Interviewer: This site on the C1q domain of rabbit collagen alpha-1(VIII) sets aromatic side chains on strands beside loops bearing polar and acidic groups. How does an antibody Fv cover the rings while replacing the hydrogen bonds those loops make with water?

The target sequence is: PAYEMPAFTAELTAPFPPVGAPIKFDRLLYNGRQNYNPQTGIFTCEVPGVYYFAYHVHCKGGNVWVALFKNNEPVMYTYDEYKKGFLDQASGSAVLLLRPGDRVFLQMPSEQAAGLYAGQYVHSSFSGYLLYPM

The starting Fv is: VH: EVQLVQSGAEVKKPGSSVKVSCKASGGILRDYDTSWVRQAPGQGLEWMGGIMAIIDKINYAQKFQGRVTITADESTSTAYMELSSLRSEDTAVYYCAREKLFPITPPIWGQGTLVTVSS VL: NFMLTQPHSVSESPGKTVTISCTRSSGSIERNSVYWYQQRPGSAPTTVIYRNSNRPSGVPDRFSGSIDSSSNSASLTISGLKTEDEADYYCQSYDSSTDSDVFGGGTKLTVL

Predicted structure:
């Protein structure tokens, strides 16, 4: 098993994580090469190449707005409106060219859209994997 | 550092409208969430509404729904709050406040605009 | 929706420590960050604590903010009180159920 490739899926175990910091998806389903850190919520590129990232965020108890960051730059936004009495899901994905040391994470930018939910059976998640090295 | 400069004091008659401006001395309006807050004489702070410029989301306090309109002009970095059908109880100092999102910074407040509604 | 309740007034002597409470009536205080504003007479508010416990540049480190989940409240603590600290203090948080900012009623701090 000398060729464990960069790949991870992590789930959120508690709802309503803090605004303005990387979201800590803390329950690992898989974390090849340990490039995703559940204590920080940050994927750090080790193998340069083209990567696929996807996230699935549940919306309950408030609107949800998440930003996918590459380093210090938001590269993608996903927004969903909460309707009282409903549970909804919003998702995003991106293909990114990464160099060693590049960081990828999700963050909620605003207190006014921080309804990111996790329940006993319904999990918000963050995943990524190497498509091919370059 | 960014400063918020609001339009000058106004005296209005009941039933009319007022439009208060809030201009930043620097920065891009889309980098901020902007809130409008008023304070009647001797009273506390009361939120009226706000705008999250990046996602074009405007929220209004239920009390002011239908009477308040919040807009923004990105080319001049100016936000506006218009309150219609003015009453004497709308006499207050009106403040704007902005919080930068990337990176997150402490909210900054404008100097306030006194609106006096008198018959 | 929820309310934020503050004492109407507090007073304390120079050099001492005062704590101003901000209690959330429903839902968890931890759900949304708490902000603290200082307003001197005749002036606009200024931010003294943002996102529960962070101090803006220029705010003395004798100002601190904290959250107590067991009492469902936030606190602003000012140590080493100075006469210049005499002001009104407001807490504020966001109510996700109504998409609204909520302010506490304000606390007048008197330094005797």
């Amino acid at each position: 098993p000398a060729y464990e490739m960069p790949a991870f899926t992590a789930e959120l175990t508690a709802p309503f994580p803090p605004v303005g910091a990387p979201i800590k998806f803390d329950r690992l389903l898989y974390n090849g090469r340990q490039n995703y850190n559940p204590q920080t919520g940050i994927f750090t590129c080790e193998v340069p190449g083209v990567y696929y990232f996807a996230y699935h965020v549940h919306c309950k108890g408030g609107n949800v707005w998440v930003a996918l960051f590459k380093n210090n730059e938001p590269v993608m936004y996903t927004y969903d409106e909460y309707k009282k009495g409903f549970l909804d899901q919003a998702s995003g994905s991106a293909v990114l060219l990464l160099r060693p040391g590049d960081r990828v994470f999700l963050q909620m930018p605003s207190e006014q859209a921080a309804g990111l939910y996790a329940g006993q059976y319904v999990h918000s998640s963050f995943s990524g994997y190497l498509l091919y090295p370059m | 550092e960014v400063q918020l400069v609001q339009s000058g004091a106004e005296v209005k008659k009941p039933g009319s409208s007022v439009k208060v401006s809030c201009k930043a001395s620097g920065g891009i309006l889309r980098d901020y969430d902007t809130s409008w807050v008023r304070q009647a004489p001797g009273q506390g702070l009361e939120w009226m509404g706000g705008i999250m410029a990046i996602i074009d989301k405007i929220n209004y306090a239920q009390k002011f729904q239908g009477r308040v309109t919040i807009t923004a002009d990105e080319s001049t970095s100016t936000a506006y709050m218009e309150l219609s059908s003015l009453r004497s109880e709308d006499t207050a100092v009106y403040y704007c406040a902005r919080e930068k999102l990337f990176p997150i910074t402490p909210p900054i407040w404008g100097q306030g605009t006194l609106v006096t509604v008198s018959s | 929706n929820f309310m934020l309740t503050q004492p109407h007034s507090v007073s304390e002597s120079p050099g001492k420590t005062v704590t101003i409470s901000c209690t959330r009536s429903s839902g968890s205080i931890e759900r949304n960050s708490v902000y603290w504003y200082q307003q001197r007479p005749g002036s606009a508010p200024t931010t003294v604590i943002y996102r529960n416990s962070n101090r803006p540049s220029g705010v003395p480190d004798r100002f601190s903010g904290s959250i107590d989940s067991s009492s469902n409240s936030a606190s602003l603590t000012i140590s080493g009180l100075k006469t210049e600290d005499e002001a009104d203090y407001y807490c504020q948080s966001y109510d996700s159920s109504t998409d609204s900012d909520v302010f506490g009623g304000g606390t007048k701090l008197t330094v005797l």

Designer: Every structure and binding outcome here is computed, not measured. Numbering runs sequentially along each chain, and heavy and light denote the antibody's chains.

Interviewer: The first trial is heavy p.Asp33Ser + light p.Glu30Gly. What happens?

Designer: Heavy Asp33, in CDR-H1, hydrogen-bonds to target Ser110, while light Glu30, in CDR-L1, has no lasting target contact. Predicted binding is about the same, so the start remains the working design. Heavy Ser33 bonds to target Gln112 instead, perhaps an even trade, and light Gly30 stays uninvolved.

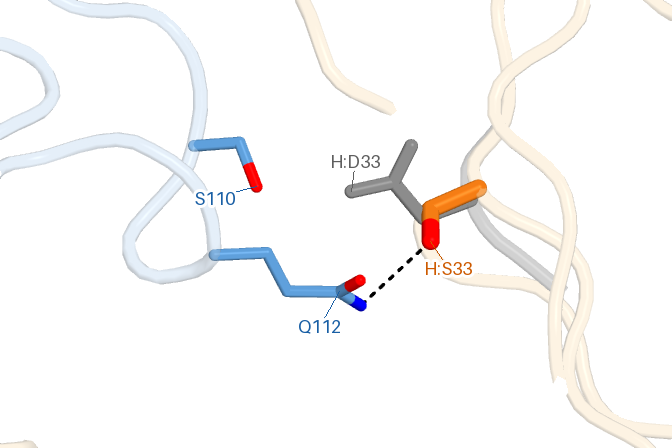
Heavy p.Asp33Ser is shown with the old side chain gray, the new one orange, and target Ser110 and Gln112 blue. Here and below, any dashes link polar atoms that lie close in one sampled model; the discussion ignores those that don't recur across predictions.

Interviewer: What about light p.Ser33Arg + p.Tyr94His?

Designer: Light Ser33 hydrogen-bonds to target Glu111 through backbone and side chain. Light Tyr94, in CDR-L3, rests against target Glu111 and Gln112 and bonds to the latter's backbone. The pair leaves predicted binding much as it is and is dropped. Both side-chain hydrogen bonds go, but both new residues lie against target Glu111, which may compensate.

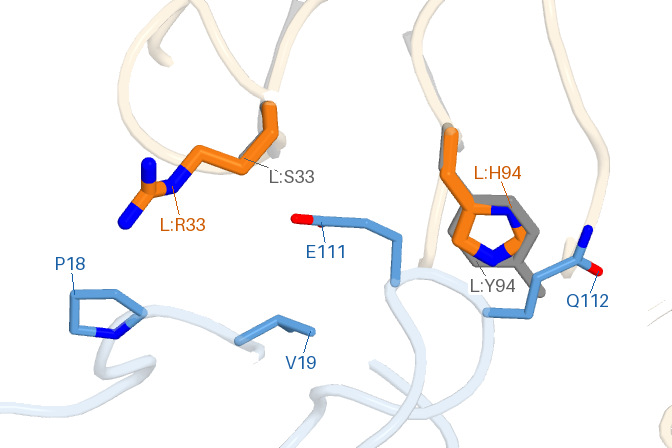
Light p.Ser33Arg + p.Tyr94His appears with target Pro18, Val19, Glu111 and Gln112.

Interviewer: And light p.Tyr94Gln alone?

Designer: This removes the ring lying against target Glu111 and Gln112. Predicted binding hardly shifts, so tyrosine stays. Glutamine keeps only the Glu111 contact, while light Asn32 gains hydrogen bonds to that glutamate, possibly offsetting the loss.

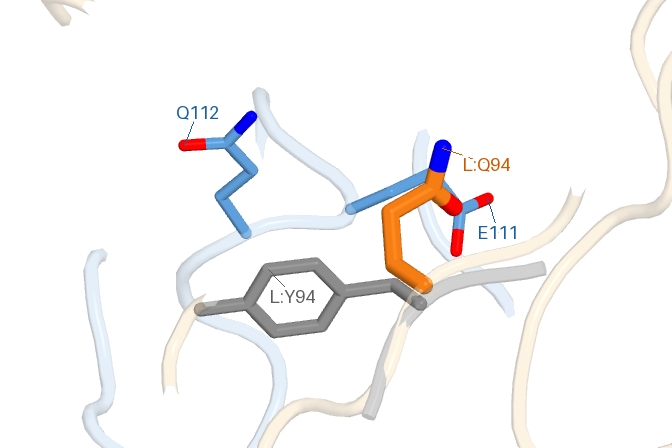
Light p.Tyr94Gln is drawn beside target Glu111 and Gln112.

Interviewer: How does light p.Ser96Asn fare?

Designer: This CDR-L3 serine grazes target Gly61 and Gly62. The change is predicted to strengthen binding slightly and enters the working design. Asparagine also brushes target Glu111. Its longer, polar side chain may suit that loop, though such faint contacts explain little.

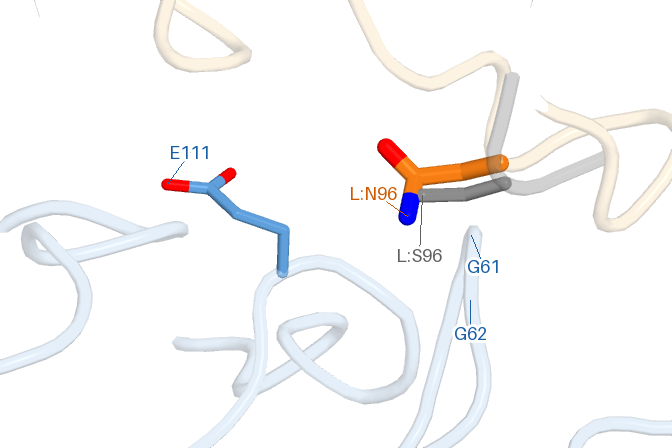
Light p.Ser96Asn appears with target Gly61, Gly62 and Glu111.

Interviewer: What does heavy p.Asp33Thr do?

Designer: It replaces the aspartate bonded to target Ser110. With predicted binding essentially unchanged, it is set aside. Threonine only skims target Ser110 and Gln112, suggesting that the original hydrogen bond is dispensable.

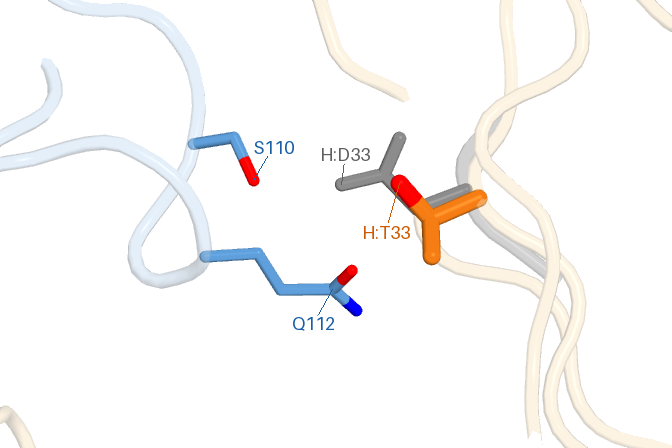
Heavy p.Asp33Thr is shown near target Ser110 and Gln112.

Interviewer: And light p.Tyr94Asn?

Designer: Again the ring against target Glu111 and Gln112 goes. The prediction is level, and tyrosine is retained. Asparagine touches just Glu111, which also picks up contacts from light Tyr35 and Asn96. Neighbours seem able to cover for a smaller residue.

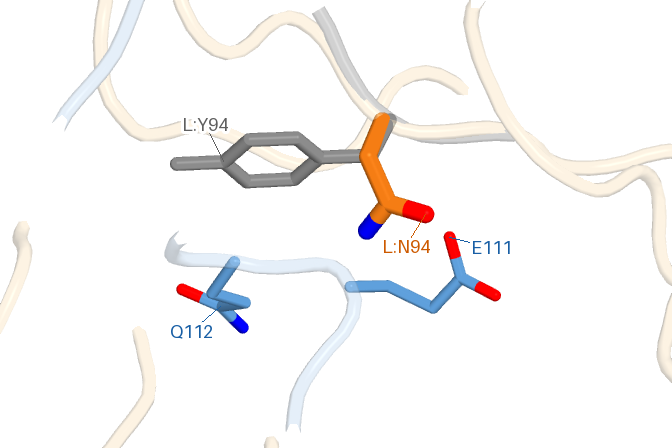
Light p.Tyr94Asn appears beside target Glu111 and Gln112.

Interviewer: What comes of heavy p.Ser35Ile?

Designer: Heavy Ser35 sits at the edge of contact with target Gln112. A slight strengthening of binding is predicted, and the change is kept. Isoleucine's contact is just as marginal. Light Arg31 gains a hydrogen bond to target Ala114's backbone, while light Tyr94 loses its bond to target Gln112, so the contacts offer no clear explanation.

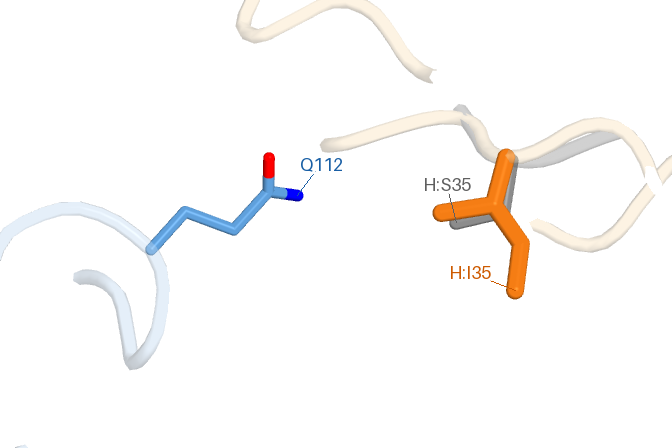
Heavy p.Ser35Ile is drawn with target Gln112.

Interviewer: How about light p.Tyr94Lys?

Designer: The tyrosine still leans on target Glu111 and Gln112. Lysine is predicted to weaken binding and is rejected. It keeps those contacts and hydrogen-bonds to Gln112, but light Ser33 loses its backbone bond to target Glu111, and light Arg31 its bond to target Ala114. Since histidine, glutamine and asparagine are tolerated, a long, positively charged side chain may unsettle this network, even beside a glutamate.

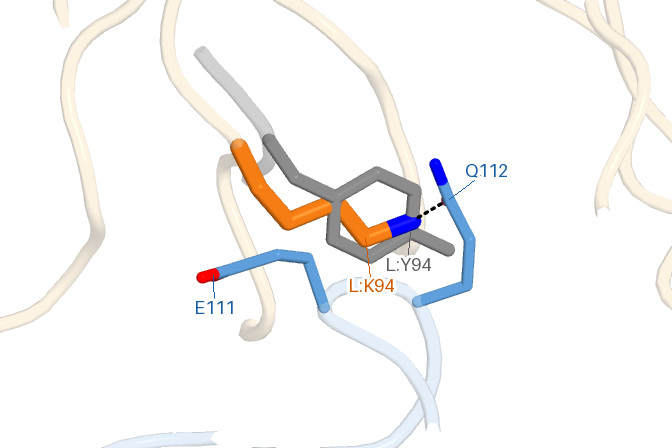
Light p.Tyr94Lys is shown with target Glu111 and Gln112.

Interviewer: What happens with heavy p.Asp33Ser + light p.Asp101Tyr?

Designer: Heavy Asp33 bonds to target Ser110, and light Asp101 has no stable target partner. Predicted binding stays about level, so neither change is kept. Both new residues hydrogen-bond to target Gln112, but heavy Leu101 and Phe102 lose contact with target Pro109. Polar gains may be cancelled by lost packing.

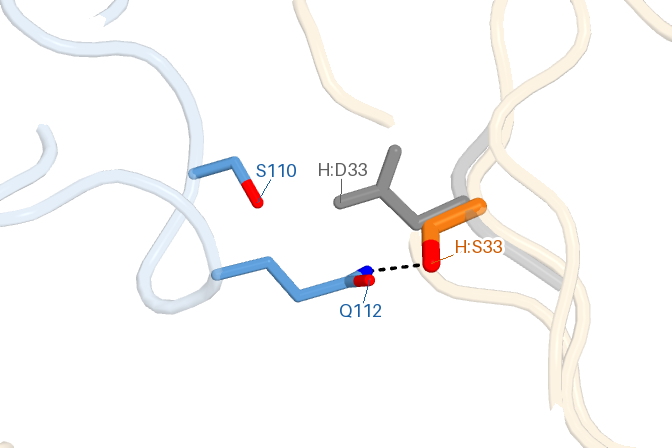
Heavy p.Asp33Ser appears with target Ser110 and Gln112.

Interviewer: And heavy p.Leu29Ile + light p.Asp99Glu?

Designer: Heavy Leu29 makes no consistent target contact. Light Asp99 hydrogen-bonds to target Asn63 and lies near target Glu81, another negative charge. No real difference in binding is predicted, and the working design stands. Isoleucine stays uninvolved, while glutamate preserves both bond and charge, which probably explains the tie.

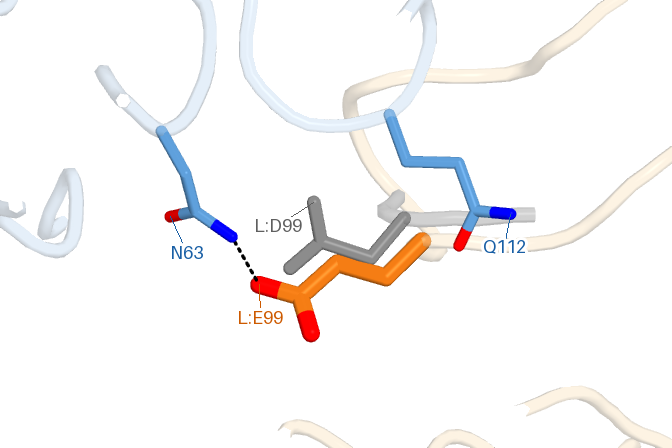
Light p.Asp99Glu is drawn near target Asn63 and Gln112.

Interviewer: What about heavy p.Asp33Ser + p.Pro103Arg?

Designer: Heavy Asp33 has its bond to target Ser110, while heavy Pro103, in CDR-H3, has no persistent target contact. Together the changes are predicted to strengthen binding greatly, and both are carried forward.

The serine merely grazes target Gln112, and the arginine finds no regular partner. However, neighbouring heavy Phe102 now nestles against target Gln107 and Met108 and forms a backbone-to-backbone hydrogen bond with target Pro109. Proline restricts backbone shape, so replacing it may let the loop seat that ring better. The serine's earlier neutral pairings fit this reading, but neither change is tested alone, so the credit belongs to the pair.

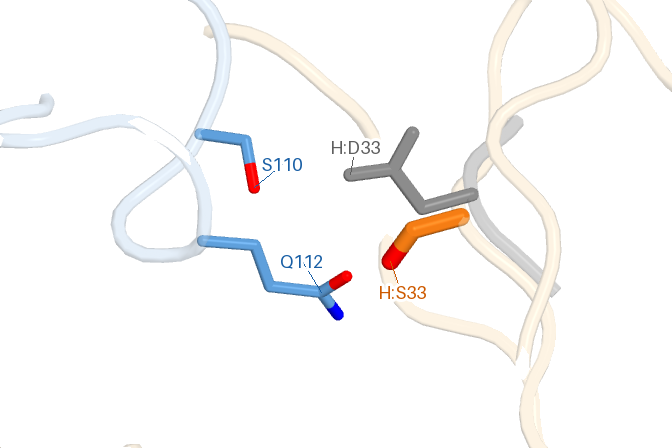
Heavy p.Asp33Ser is shown beside target Ser110 and Gln112.

Interviewer: How does light p.Tyr94His + p.Asp99Ser fare?

Designer: Light Tyr94 now rests only on target Gln112, and light Asp99 sits near target Glu81 without its earlier hydrogen bond. The pair is predicted to weaken binding and is discarded. Histidine keeps the contact and serine bonds to target Asn63, but light Asn32 and Ser33 each lose a bond to target Glu111. Those losses may outweigh any relief of charge repulsion.

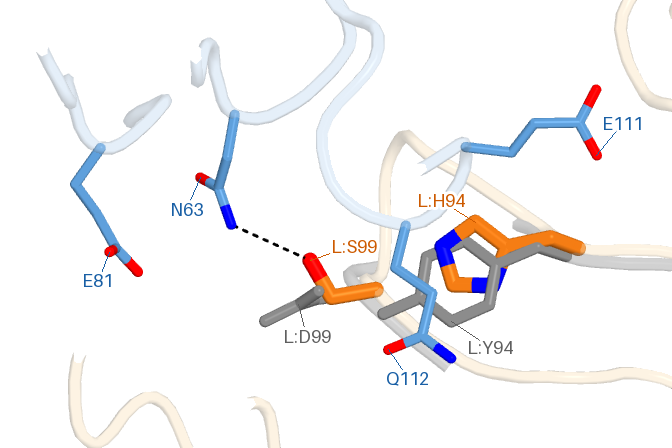
Light p.Tyr94His + p.Asp99Ser appears with target Asn63, Glu81, Glu111 and Gln112.

Interviewer: What does heavy p.Ile104Asn do?

Designer: This CDR-H3 isoleucine lies against target Gly20. Replacing it is predicted to weaken binding, so it stays. Asparagine holds no lasting contact. Glycine leaves the target's backbone exposed, and a branched hydrophobic side chain probably covers it better than a small amide that favors water.

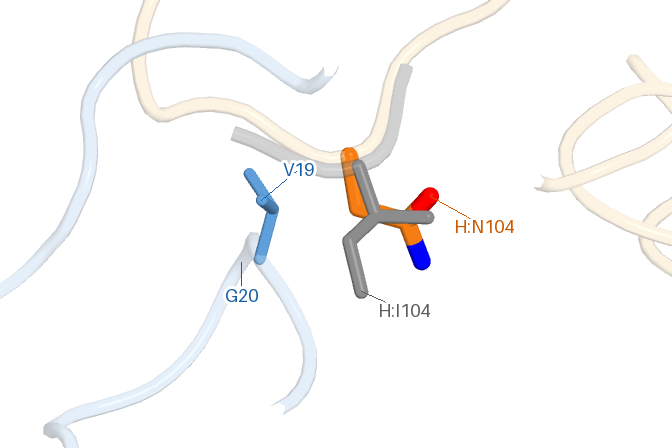
Heavy p.Ile104Asn is drawn with target Val19 and Gly20.

Interviewer: And heavy p.Leu101Phe?

Designer: Heavy Leu101, also in CDR-H3, touches target Trp65 and Pro109. Binding is predicted to be similar, and leucine remains. Phenylalanine keeps both contacts and reaches target Ser110, but light-chain hydrogen bonds to target Val19 and Glu111 are lost. The extra bulk apparently fits without net benefit.

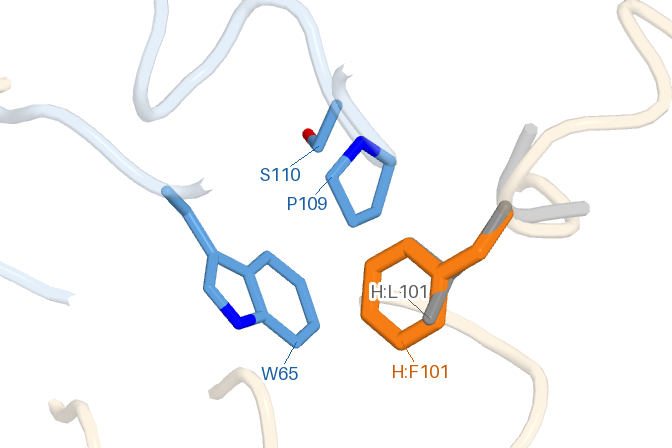
Heavy p.Leu101Phe is shown with target Trp65, Pro109 and Ser110.

Interviewer: What comes of light p.Tyr94Phe + p.Asp99Ser?

Designer: These replace the tyrosine on target Gln112 and the aspartate near target Glu81. Weaker binding is predicted, so neither is adopted. Phenylalanine keeps the packing and serine bonds to target Asn63, yet target Glu111 loses its hydrogen bond with light Asn32 and its salt bridge with light Arg51. Suspicion falls on the serine, shared with the earlier weakening pair.

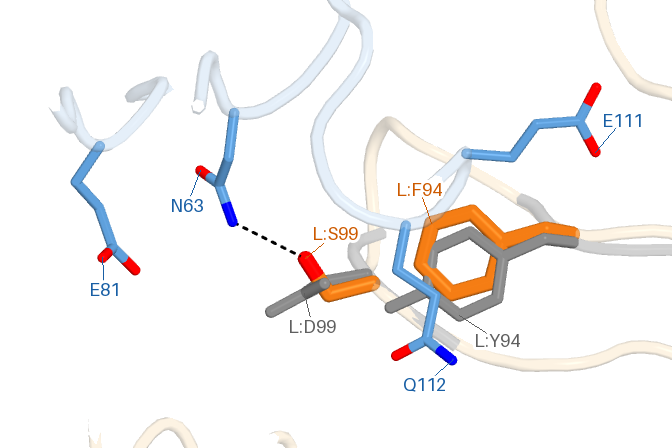
Light p.Tyr94Phe + p.Asp99Ser appears near target Asn63, Glu81, Glu111 and Gln112.

Interviewer: How about light p.Tyr94His by itself?

Designer: It replaces the ring resting on target Gln112. Predicted binding is about the same, and the working design is unaltered. Histidine keeps that contact and bonds to Gln112's backbone. This implicates light p.Asp99Ser in the earlier weakening, at least in combination. But light Asn32 and Ser33 lose bonds to target Glu111 here too, so those losses alone cannot explain it.

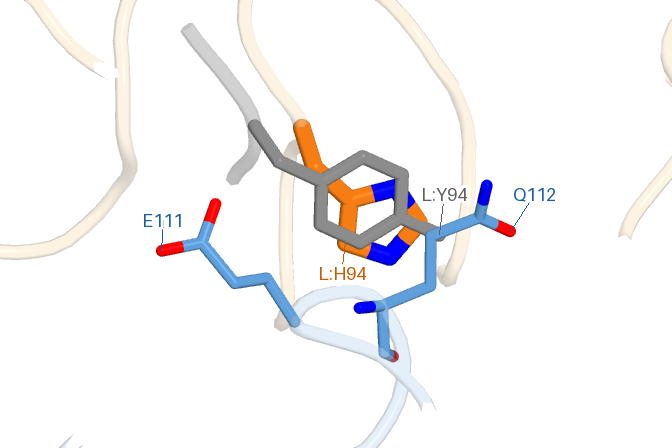
Light p.Tyr94His is drawn beside target Glu111 and Gln112.

Interviewer: Which design comes out best overall?

Designer: The one carrying heavy p.Asp33Ser + p.Ser35Ile + p.Pro103Arg and light p.Ser96Asn. It is predicted to bind far more strongly than the start, with a confidently modelled interface.

Its sequence is: VH: EVQLVQSGAEVKKPGSSVKVSCKASGGILRDYSTIWVRQAPGQGLEWMGGIMAIIDKINYAQKFQGRVTITADESTSTAYMELSSLRSEDTAVYYCAREKLFRITPPIWGQGTLVTVSS VL: NFMLTQPHSVSESPGKTVTISCTRSSGSIERNSVYWYQQRPGSAPTTVIYRNSNRPSGVPDRFSGSIDSSSNSASLTISGLKTEDEADYYCQSYDNSTDSDVFGGGTKLTVL

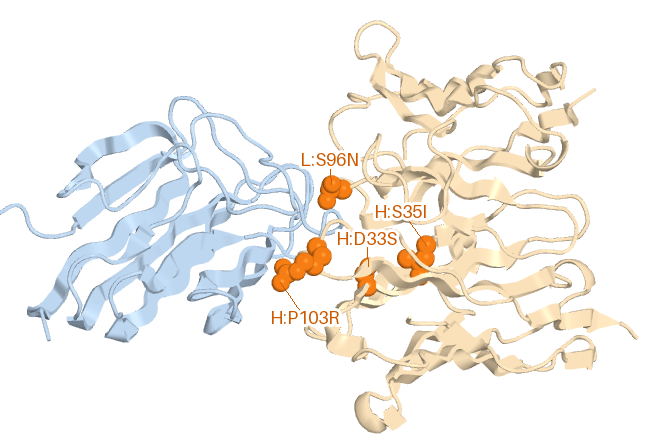
The whole final complex shows the target pale blue, the binder pale orange, and side chains differing from the start as orange spheres.

Interviewer: So what does this target want from a binder?

Designer: The predictions favor hydrophobic heavy-chain residues over the aromatic strands. Heavy Met52, Ile54, Ile55 and Leu101 gather around target Trp65, with phenylalanine also tolerated at heavy 101. Heavy Phe102 lies among target Ala67, Phe69, Tyr77 and Gln107 through Pro109, adding backbone hydrogen bonds. It seems best seated with serine at heavy 33 and arginine at heavy 103 together. Heavy Ile104 covers target Gly20.

Around the loops, they favor polar partners. Light Asn32, Ser33, Arg51 and Asn96 engage target Glu111, light Arg31 bonds to the backbones of target Gly61 and Ala114, and heavy Lys57 pairs with target Glu81. Many of these positions are never varied, so their roles rest on modelled contacts alone. Light 94 accepts tyrosine, histidine or an amide, while light 99 appears to prefer an acid despite the nearby negative charge.

The predictions disfavor lysine at light 94, asparagine at heavy 104 and probably serine at light 99. They also caution against judging a change by a new hydrogen bond without checking what its neighbours lose.